A glutamate flanked by leucines marked the binding site on the target, a DUF5615 domain-containing protein from Desulfatirhabdium butyrativorans. The binder was a nanobody (VHH). All structures and binding outcomes described here were computed rather than measured.

Target sequence: MRVKLDECVDVRLKARFESYGHDTETVYSEKVSGASDSSIYELCLLEKRALVTQDMDFGNPFRFDPLPTEGIIVLRNPSQGLSELALLVEMTLLHLCVEISAGHLWVVGKQGIRIWPA

Starting nanobody: QVQLVESGGGLVQAGGSLRLSCTASGYTSSISAMAWYRQAPGKERELVAAILSGGDTIYADSVKGRFTISRDNTKNTVSLQMDSLKPEDTAVYYCNALSYDRPRRRAYQFWGQGTQVTVSS

The two are predicted to dock like this:
Amino acid sequence: MRVKLDECVDVRLKARFESYGHDTETVYSEKVSGASDSSIYELCLLEKRALVTQDMDFGNPFRFDPLPTEGIIVLRNPSQGLSELALLVEMTLLHLCVEISAGHLWVVGKQGIRIWPA
Amino acid sequence: QVQLVESGGGLVQAGGSLRLSCTASGYTSSISAMAWYRQAPGKERELVAAILSGGDTIYADSVKGRFTISRDNTKNTVSLQMDSLKPEDTAVYYCNALSYDRPRRRAYQFWGQGTQVTVSS
């Protein structure tokens, strides 16, 4: 599928998405105001890409409605460690093999993936 | 229920300028973002520039510094000023509007008919 990676996503992790056959683009983004988050959301709609991000602001479906999107995937990595991030990416990639992200919010953490709406 | 009409395309010498314009009609109150795409022969349609609901602008790397997108909400018009044109800018340019239907929680994209831009060397 088509994916947009945002917020501190390492270039090596782009390659992981590509190895699963995803058309992957990255967005340079400095966290500033909420206007930047709204711009990323609208850009994903324009480009028809699922969003993969570490920004927990996207984990609020009443601010960023997943229904019109190709999916919003939030990686919950409180340690900010690269090895923990890589684990969350692998969990995401494996789950994408069996589940459609379009129209849904996925919150990916160490203990599993929570999907809204269920 | 949104219609888009482009104008301003044509033939121009390399290094020249053109200004594309697109006027939206119909249910325009739902338009959140407007964009220009282009498609050269044998290539996929690509995003050239977008102006987002908060006023932020996005440009393809190939056009940064040469193209400027602007929007007039009172006329429901988006414009693309294209300066320092190159032969590789030759394409059909399409206006796009992103619309969010809040009651249905759906996003729609509406397209214009396209306007040809040809840049000769």

The glutamate, Glu42, lay on a helical face of the target with Ser39, Tyr41, Leu43, Leu45 and Leu46, beside a loop bearing Asp65, Leu67 and Pro68. The nanobody's CDR2 met the helix, while CDR3 spanned helix and loop. Each mutant was compared with its parent, the best design up to that point, and all changes were in the nanobody.

## Tyr100Phe and Arg105Gln

Tyr100Phe with Arg105Gln, both in CDR3, reduced predicted binding. In the parent, both residues engaged target Asp65, the tyrosine by a hydrogen bond and the arginine by a salt bridge. Phenylalanine, lacking the hydroxyl, lay against target Tyr41 and Leu45 instead, and the neutral glutamine only grazed the loop. Leaving the aspartate without either partner probably outweighed the new packing.

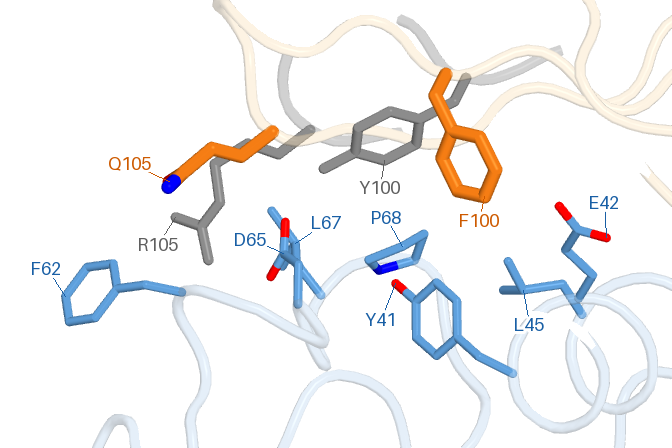
Tyr100Phe and Arg105Gln, with old side chains in gray, new ones in orange, and target residues including Tyr41, Leu45 and Asp65 in blue. The close-ups each come from a single predicted structure, whose polar contacts are dashed; the text goes by what most predictions agree on, which may be fewer bonds.

## Ser32His and Arg105Trp

Predicted binding was greatly reduced by Ser32His and Arg105Trp. Ser32 in CDR1 had only brushed target Glu42, whereas Arg105 had paired with target Asp65 and rested against Leu67. Tryptophan could not supply that charge, but the mutant had no reliable placement from which to establish a cause.

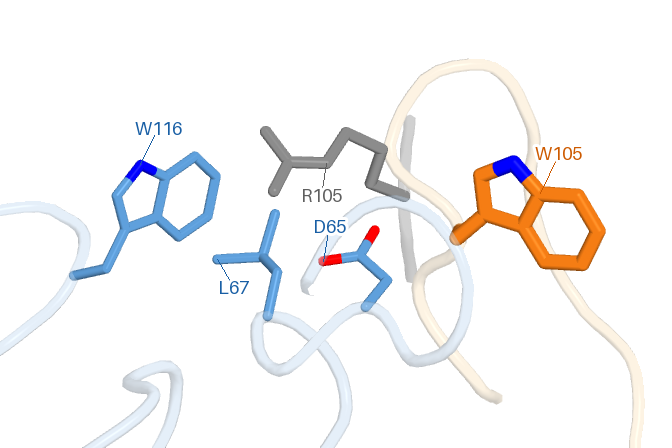
Arg105Trp, overlaid on the parent's pose, near target Asp65, Leu67 and Trp116.

## Leu52Phe and Gly54Asn

Two CDR2 changes, Leu52Phe and Gly54Asn, improved predicted binding. Leucine had rested only on target Ser39, while the broader phenylalanine ring also reached Glu42, Leu43 and Leu46. Asparagine formed hydrogen bonds to target Ser36 and Ser39, where glycine had made no lasting contact. Nanobody Leu98 and Gln109 also gained packing, although framework Tyr37 lost its hydrogen bond to the backbone of target Leu46.

Either change could have helped, one by covering nonpolar surface and the other by pairing with serine hydroxyls. This mutant became the parent.

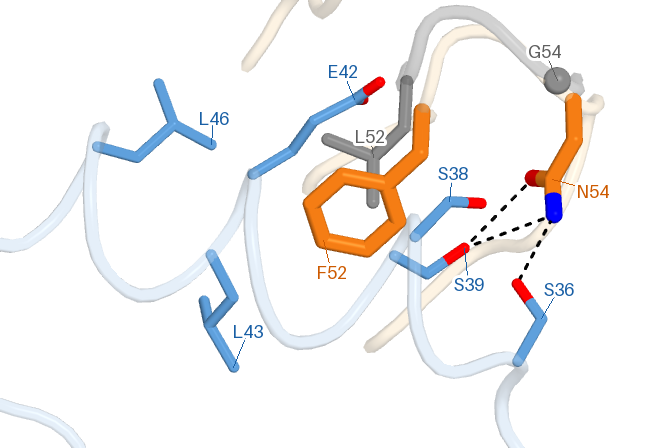
Leu52Phe and Gly54Asn with target Ser36, Ser39, Glu42, Leu43 and Leu46.

## Ser32Gln and Arg105Ile

Combining Ser32Gln with Arg105Ile sharply reduced predicted binding. No dependable model of the complex emerged. Isoleucine might have suited target Leu67, but it could not replace the arginine's salt bridge to Asp65, and the part played by the CDR1 change remained unknown.

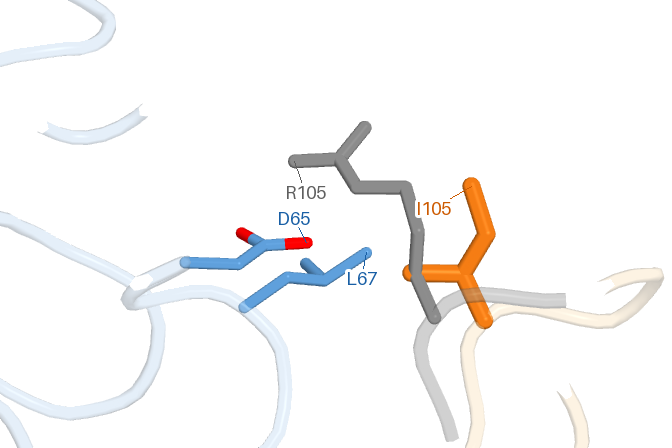
Arg105Ile, superimposed on the parent's pose, beside target Asp65 and Leu67.

## Phe52Leu and Gln109Leu

The mutant carrying Phe52Leu and Gln109Leu showed reduced predicted binding. Position 52 retreated to touching only target Ser39. In CDR3, Gln109 had hydrogen-bonded to the backbone of target Leu45 and Leu46, whereas leucine simply leaned on Leu46 and Lys48. The loss of the ring, of the hydrogen bonds, or of both could have been responsible.

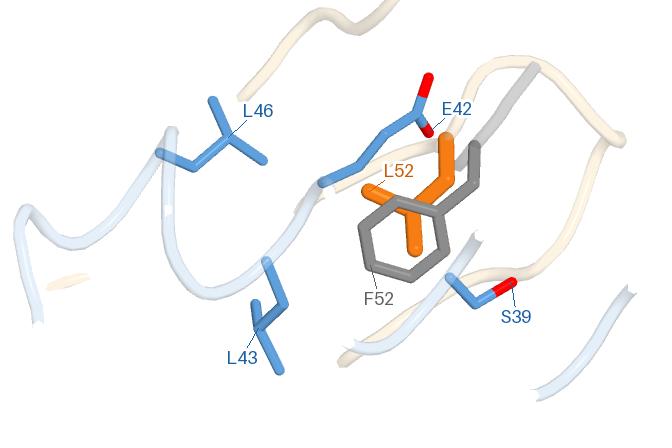
Phe52Leu with target Ser39, Glu42, Leu43 and Leu46.

## Ala107Trp and Gln109Phe

With Ala107Trp and Gln109Phe in CDR3, predicted binding was greatly reduced. Alanine had sat against target Leu45, and glutamine had bonded to the backbone there. Two large rings may have been too bulky for so close an approach, though the mutant could not be positioned with confidence.

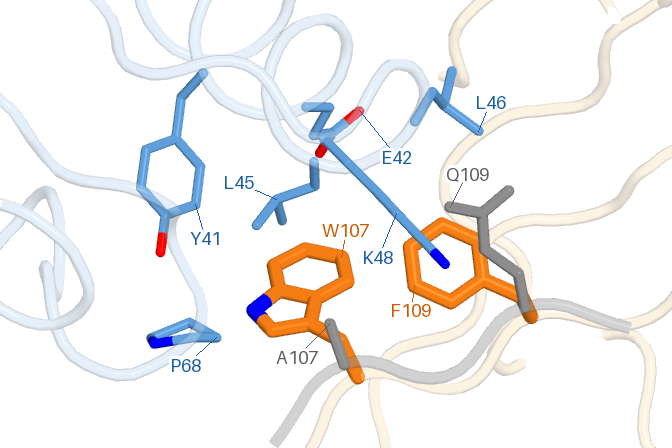
Ala107Trp and Gln109Phe near target Tyr41, Leu45, Leu46 and Lys48.

## Ser32Ile and Ala107Tyr

Ser32Ile and Ala107Tyr together reduced predicted binding by a large margin. The binding geometry became uncertain, so no new contacts could be assigned. Crowding was again plausible where tyrosine replaced the methyl group against target Leu45, although isoleucine might also have disturbed CDR1.

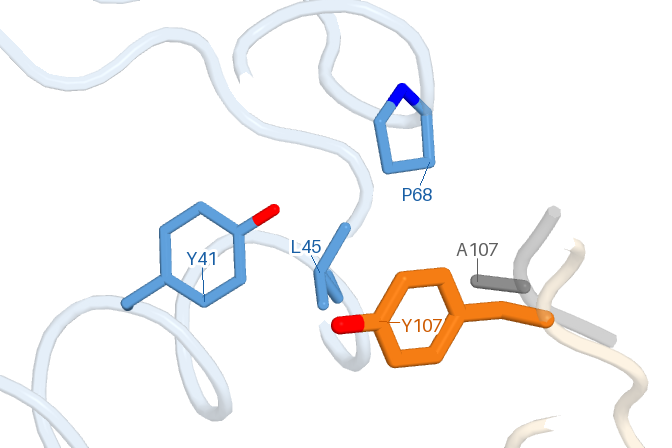
Ala107Tyr with target Tyr41, Leu45 and Pro68.

## Asp56Gln and Leu98Arg

A large reduction in predicted binding followed Asp56Gln and Leu98Arg. Asp56 in CDR2 had hydrogen-bonded to target Ser36 and Ser39, and Leu98 in CDR3 had nestled among target Glu42, Leu45 and Leu46. Despite the nearby glutamate, burying an arginine among leucines was probably costly, and the longer glutamine may have fitted the serines poorly. The model was too uncertain to test either idea.

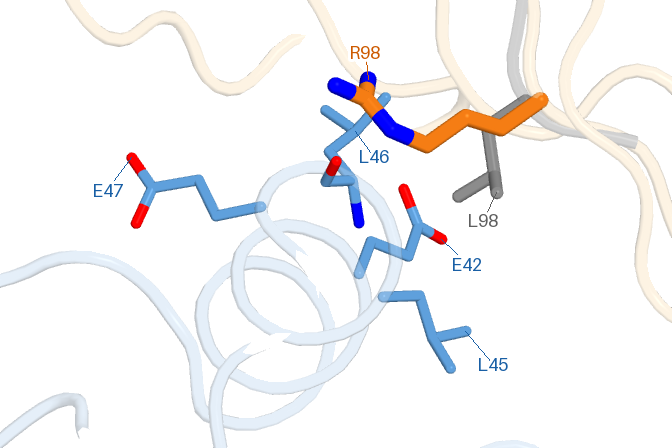
Leu98Arg, placed on the parent's pose, among target Glu42, Leu45, Leu46 and Glu47.

## Tyr100Leu and Gln109Asn

Predicted binding was improved by Tyr100Leu and Gln109Asn. In this parent, Tyr100 had hydrogen-bonded to target Tyr41 and lain against Tyr41 and Pro68; leucine instead met target Leu45. The shorter asparagine gave up the glutamine's backbone hydrogen bonds and scarcely reached the target. Nanobody Ala33 gained contact with target Leu46 as Phe52 lost it.

Leucine against leucine was a reasonable hydrophobic match, and smaller side chains may have let CDR3 settle better, but the contacts did not fully explain the gain. Both changes were carried into the new parent.

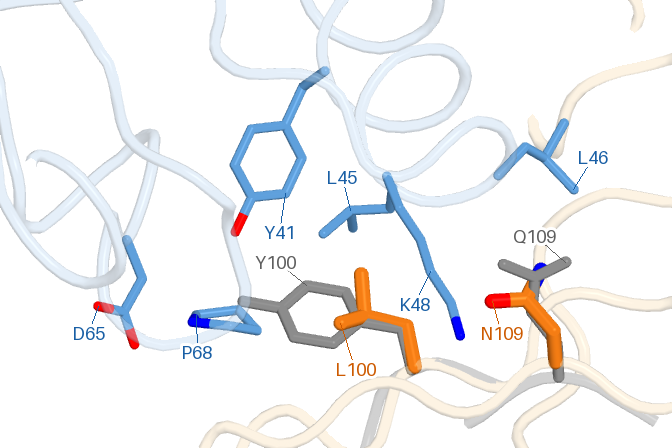
Tyr100Leu and Gln109Asn with target Tyr41, Leu45, Leu46 and Pro68.

## Asp56Ser and Ala107Tyr

Pairing Asp56Ser with Ala107Tyr strongly reduced predicted binding. Serine may have been too short to keep the aspartate's hydrogen bond to target Ser39. Tyrosine at 107 had now accompanied an unresolved complex alongside two different changes, which suggested limited room at target Leu45.

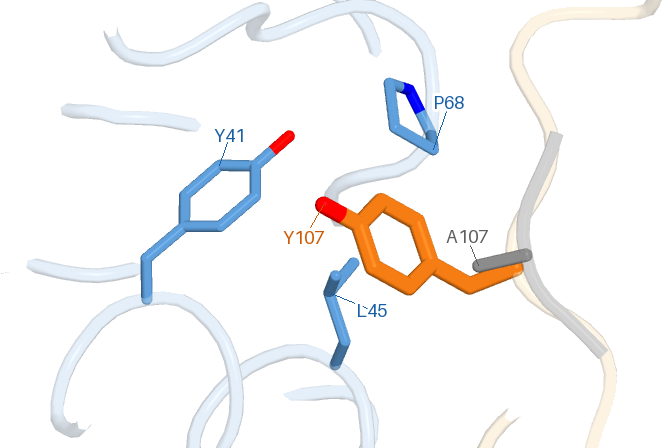
Ala107Tyr, overlaid on the parent's pose, near target Tyr41, Leu45 and Pro68.

## Ala33Arg and Asn109Glu

For Ala33Arg with Asn109Glu, predicted binding was greatly reduced. Ala33 in CDR1 had fitted against target Glu42 and Leu46, probably leaving little space for arginine. Glutamate would have brought a charge close to the target leucines that asparagine had skimmed. Neither effect could be checked, as the mutant's placement was unreliable.

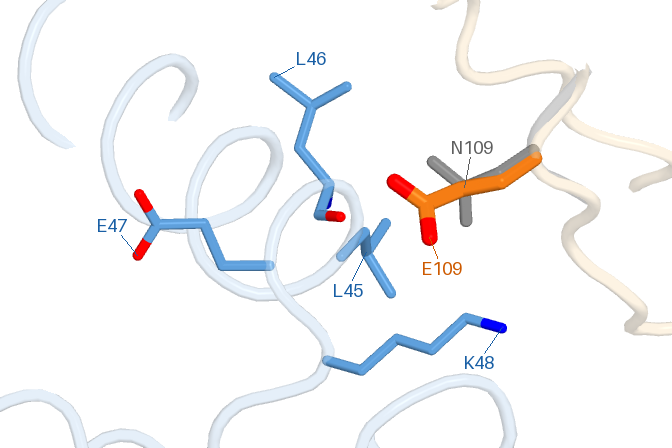
Asn109Glu, superimposed on the parent's pose, with target Leu45, Leu46, Glu47 and Lys48.

## Ala50Tyr and Ser53Val

The CDR2 changes Ala50Tyr and Ser53Val sharply reduced predicted binding. Alanine had hardly reached target Leu46, whereas tyrosine covered Leu43 and Leu46 and hydrogen-bonded to Glu47. However, Ser53 had bonded to target Glu42 through both backbone and hydroxyl, and valine merely rested against it. Nanobody Ile58 also lost its contact with target Leu43.

The added contacts, including a backbone hydrogen bond from nanobody Ala33 to the glutamate, did not compensate, perhaps because the carboxylate was better served by serine than by a nonpolar neighbor.

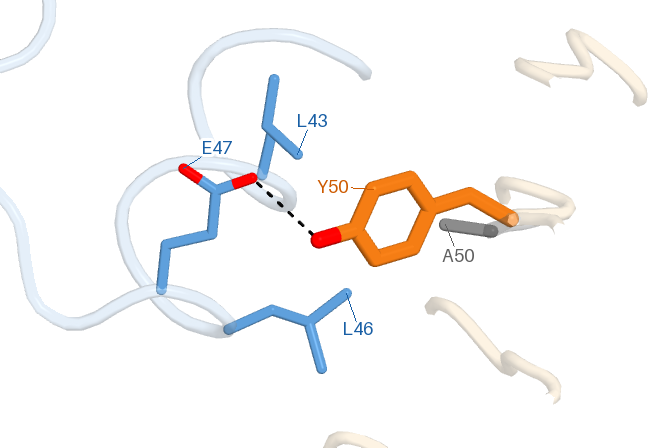
Ala50Tyr with target Leu43, Leu46 and Glu47.

## Leu98Ile and Arg105Tyr

Leu98Ile and Arg105Tyr left predicted binding much reduced. No trustworthy arrangement of the two chains was found. Tyrosine removed the charge facing target Asp65, and isoleucine, branching closer to the backbone, may not have reproduced leucine's fit against target Glu42, Leu45 and Leu46.

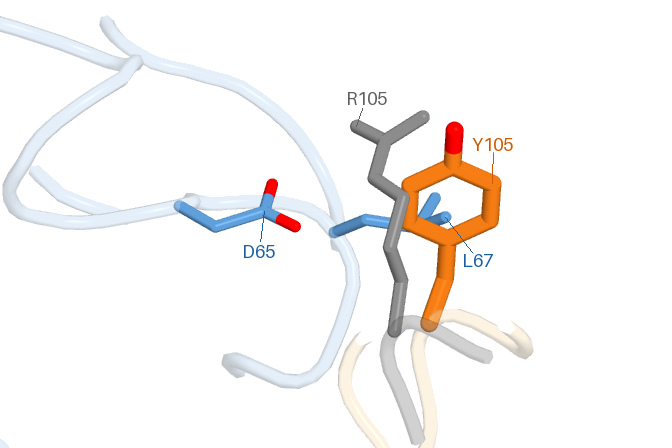
Arg105Tyr, placed on the parent's pose, beside target Asp65 and Leu67.

## Arg105Val and Ala107Trp

Predicted binding was strongly reduced in the mutant bearing Arg105Val and Ala107Trp. Its contacts could not be modelled confidently, but it combined two suspected liabilities: loss of the salt bridge to target Asp65 and added bulk at target Leu45.

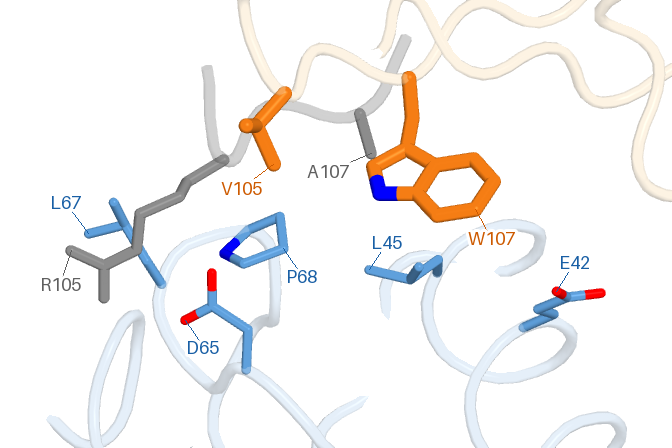
Arg105Val and Ala107Trp near target Leu45, Asp65, Leu67 and Pro68.

## Phe52Tyr and Ile58Glu

Introducing Phe52Tyr and Ile58Glu into CDR2 reduced predicted binding. Tyrosine kept the ring's contacts with target Ser39, Glu42 and Leu43. Glutamate barely met target Leu43, on which isoleucine had rested, and nanobody Asp56 lost its packing against target Ser39. Exchanging a hydrophobic contact for a charge seemed the likelier cause, although the added hydroxyl could not be excluded.

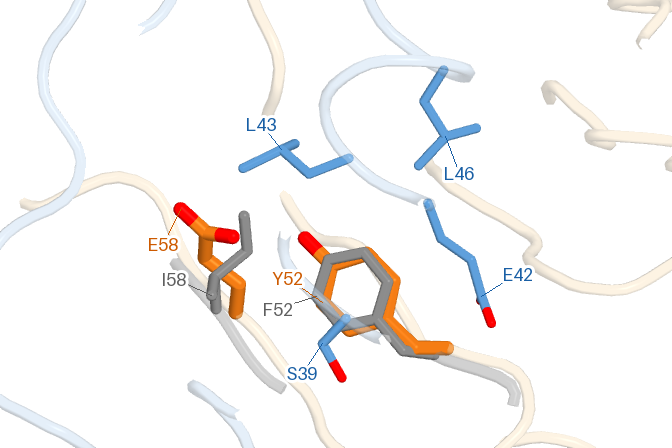
Phe52Tyr and Ile58Glu with target Ser39, Glu42, Leu43 and Leu46.

## Phe52Leu and Pro103Arg

Phe52Leu with Pro103Arg greatly reduced predicted binding. Leucine kept target Ser39 but relinquished Glu42 and Leu43, while framework Tyr37 regained its bond to the backbone of target Leu46. Neither proline nor arginine at 103 made persistent contact, so the contacts left the size of the drop unexplained. The rigid proline may have helped to shape CDR3.

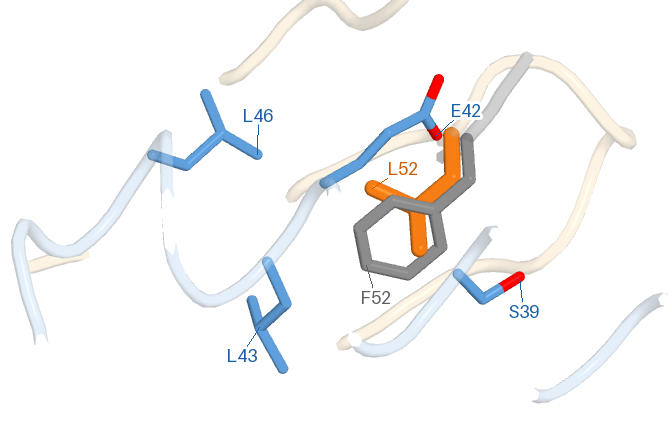
Phe52Leu beside target Ser39, Glu42, Leu43 and Leu46.

## Arg102Asn and Arg105Thr

After Arg102Asn and Arg105Thr in CDR3, predicted binding was reduced. Arg102 had only brushed target Arg63, and asparagine made no stable contact. Threonine at 105 still touched target Leu67 but no longer engaged Asp65, making the missing salt bridge the more probable cause.

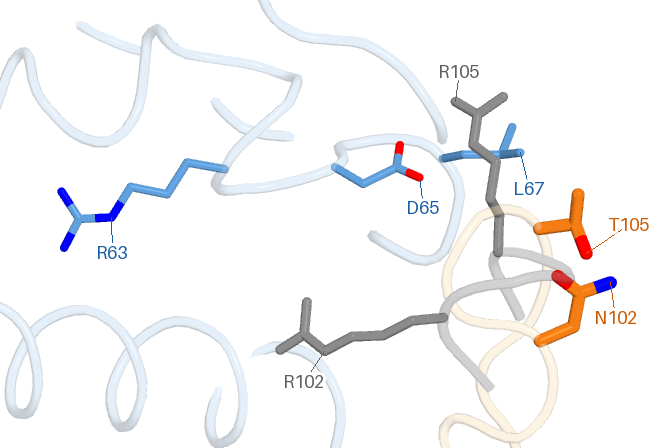
Arg102Asn and Arg105Thr with target Arg63, Asp65 and Leu67.

## The final design and the target's preferences

The best design carried Leu52Phe, Gly54Asn, Tyr100Leu and Gln109Asn. Its predicted binding was greatly improved over the starting nanobody, and its interface was modelled with moderate confidence.

Final nanobody: QVQLVESGGGLVQAGGSLRLSCTASGYTSSISAMAWYRQAPGKERELVAAIFSNGDTIYADSVKGRFTISRDNTKNTVSLQMDSLKPEDTAVYYCNALSLDRPRRRAYNFWGQGTQVTVSS

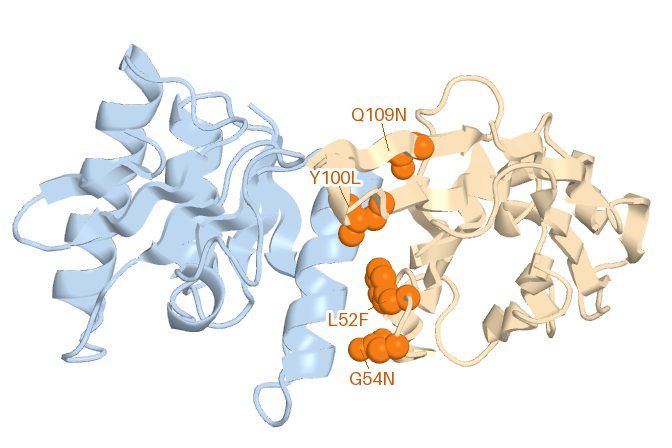
The final complex, with the target in pale blue, the nanobody in pale orange and side chains differing from the start as orange spheres.

Because changes came in pairs, preferences at single positions remained inferences. Along the target helix, the predictions favored a hydrophobic cover from the nanobody: phenylalanine at 52 and isoleucine at 58 over target Leu43, and leucines at 98 and 100 around target Leu45. They also favored short polar side chains beside that cover, with nanobody Ser53 bonding to target Glu42, and nanobody Asn54 and Asp56 to target Ser39. At the loop they favored arginine at 105 opposite target Asp65, since every mutant that replaced it had reduced predicted binding.

The predictions argued against bulky replacements for the nanobody's alanines at 33, 50 and 107, and against charges at its hydrophobic positions 58 and 98. Position 109 needed no firm contact and accepted a small, neutral amide. Overall, they favored a closely fitting nonpolar surface that still gave the target's Glu42 and Asp65 their polar partners.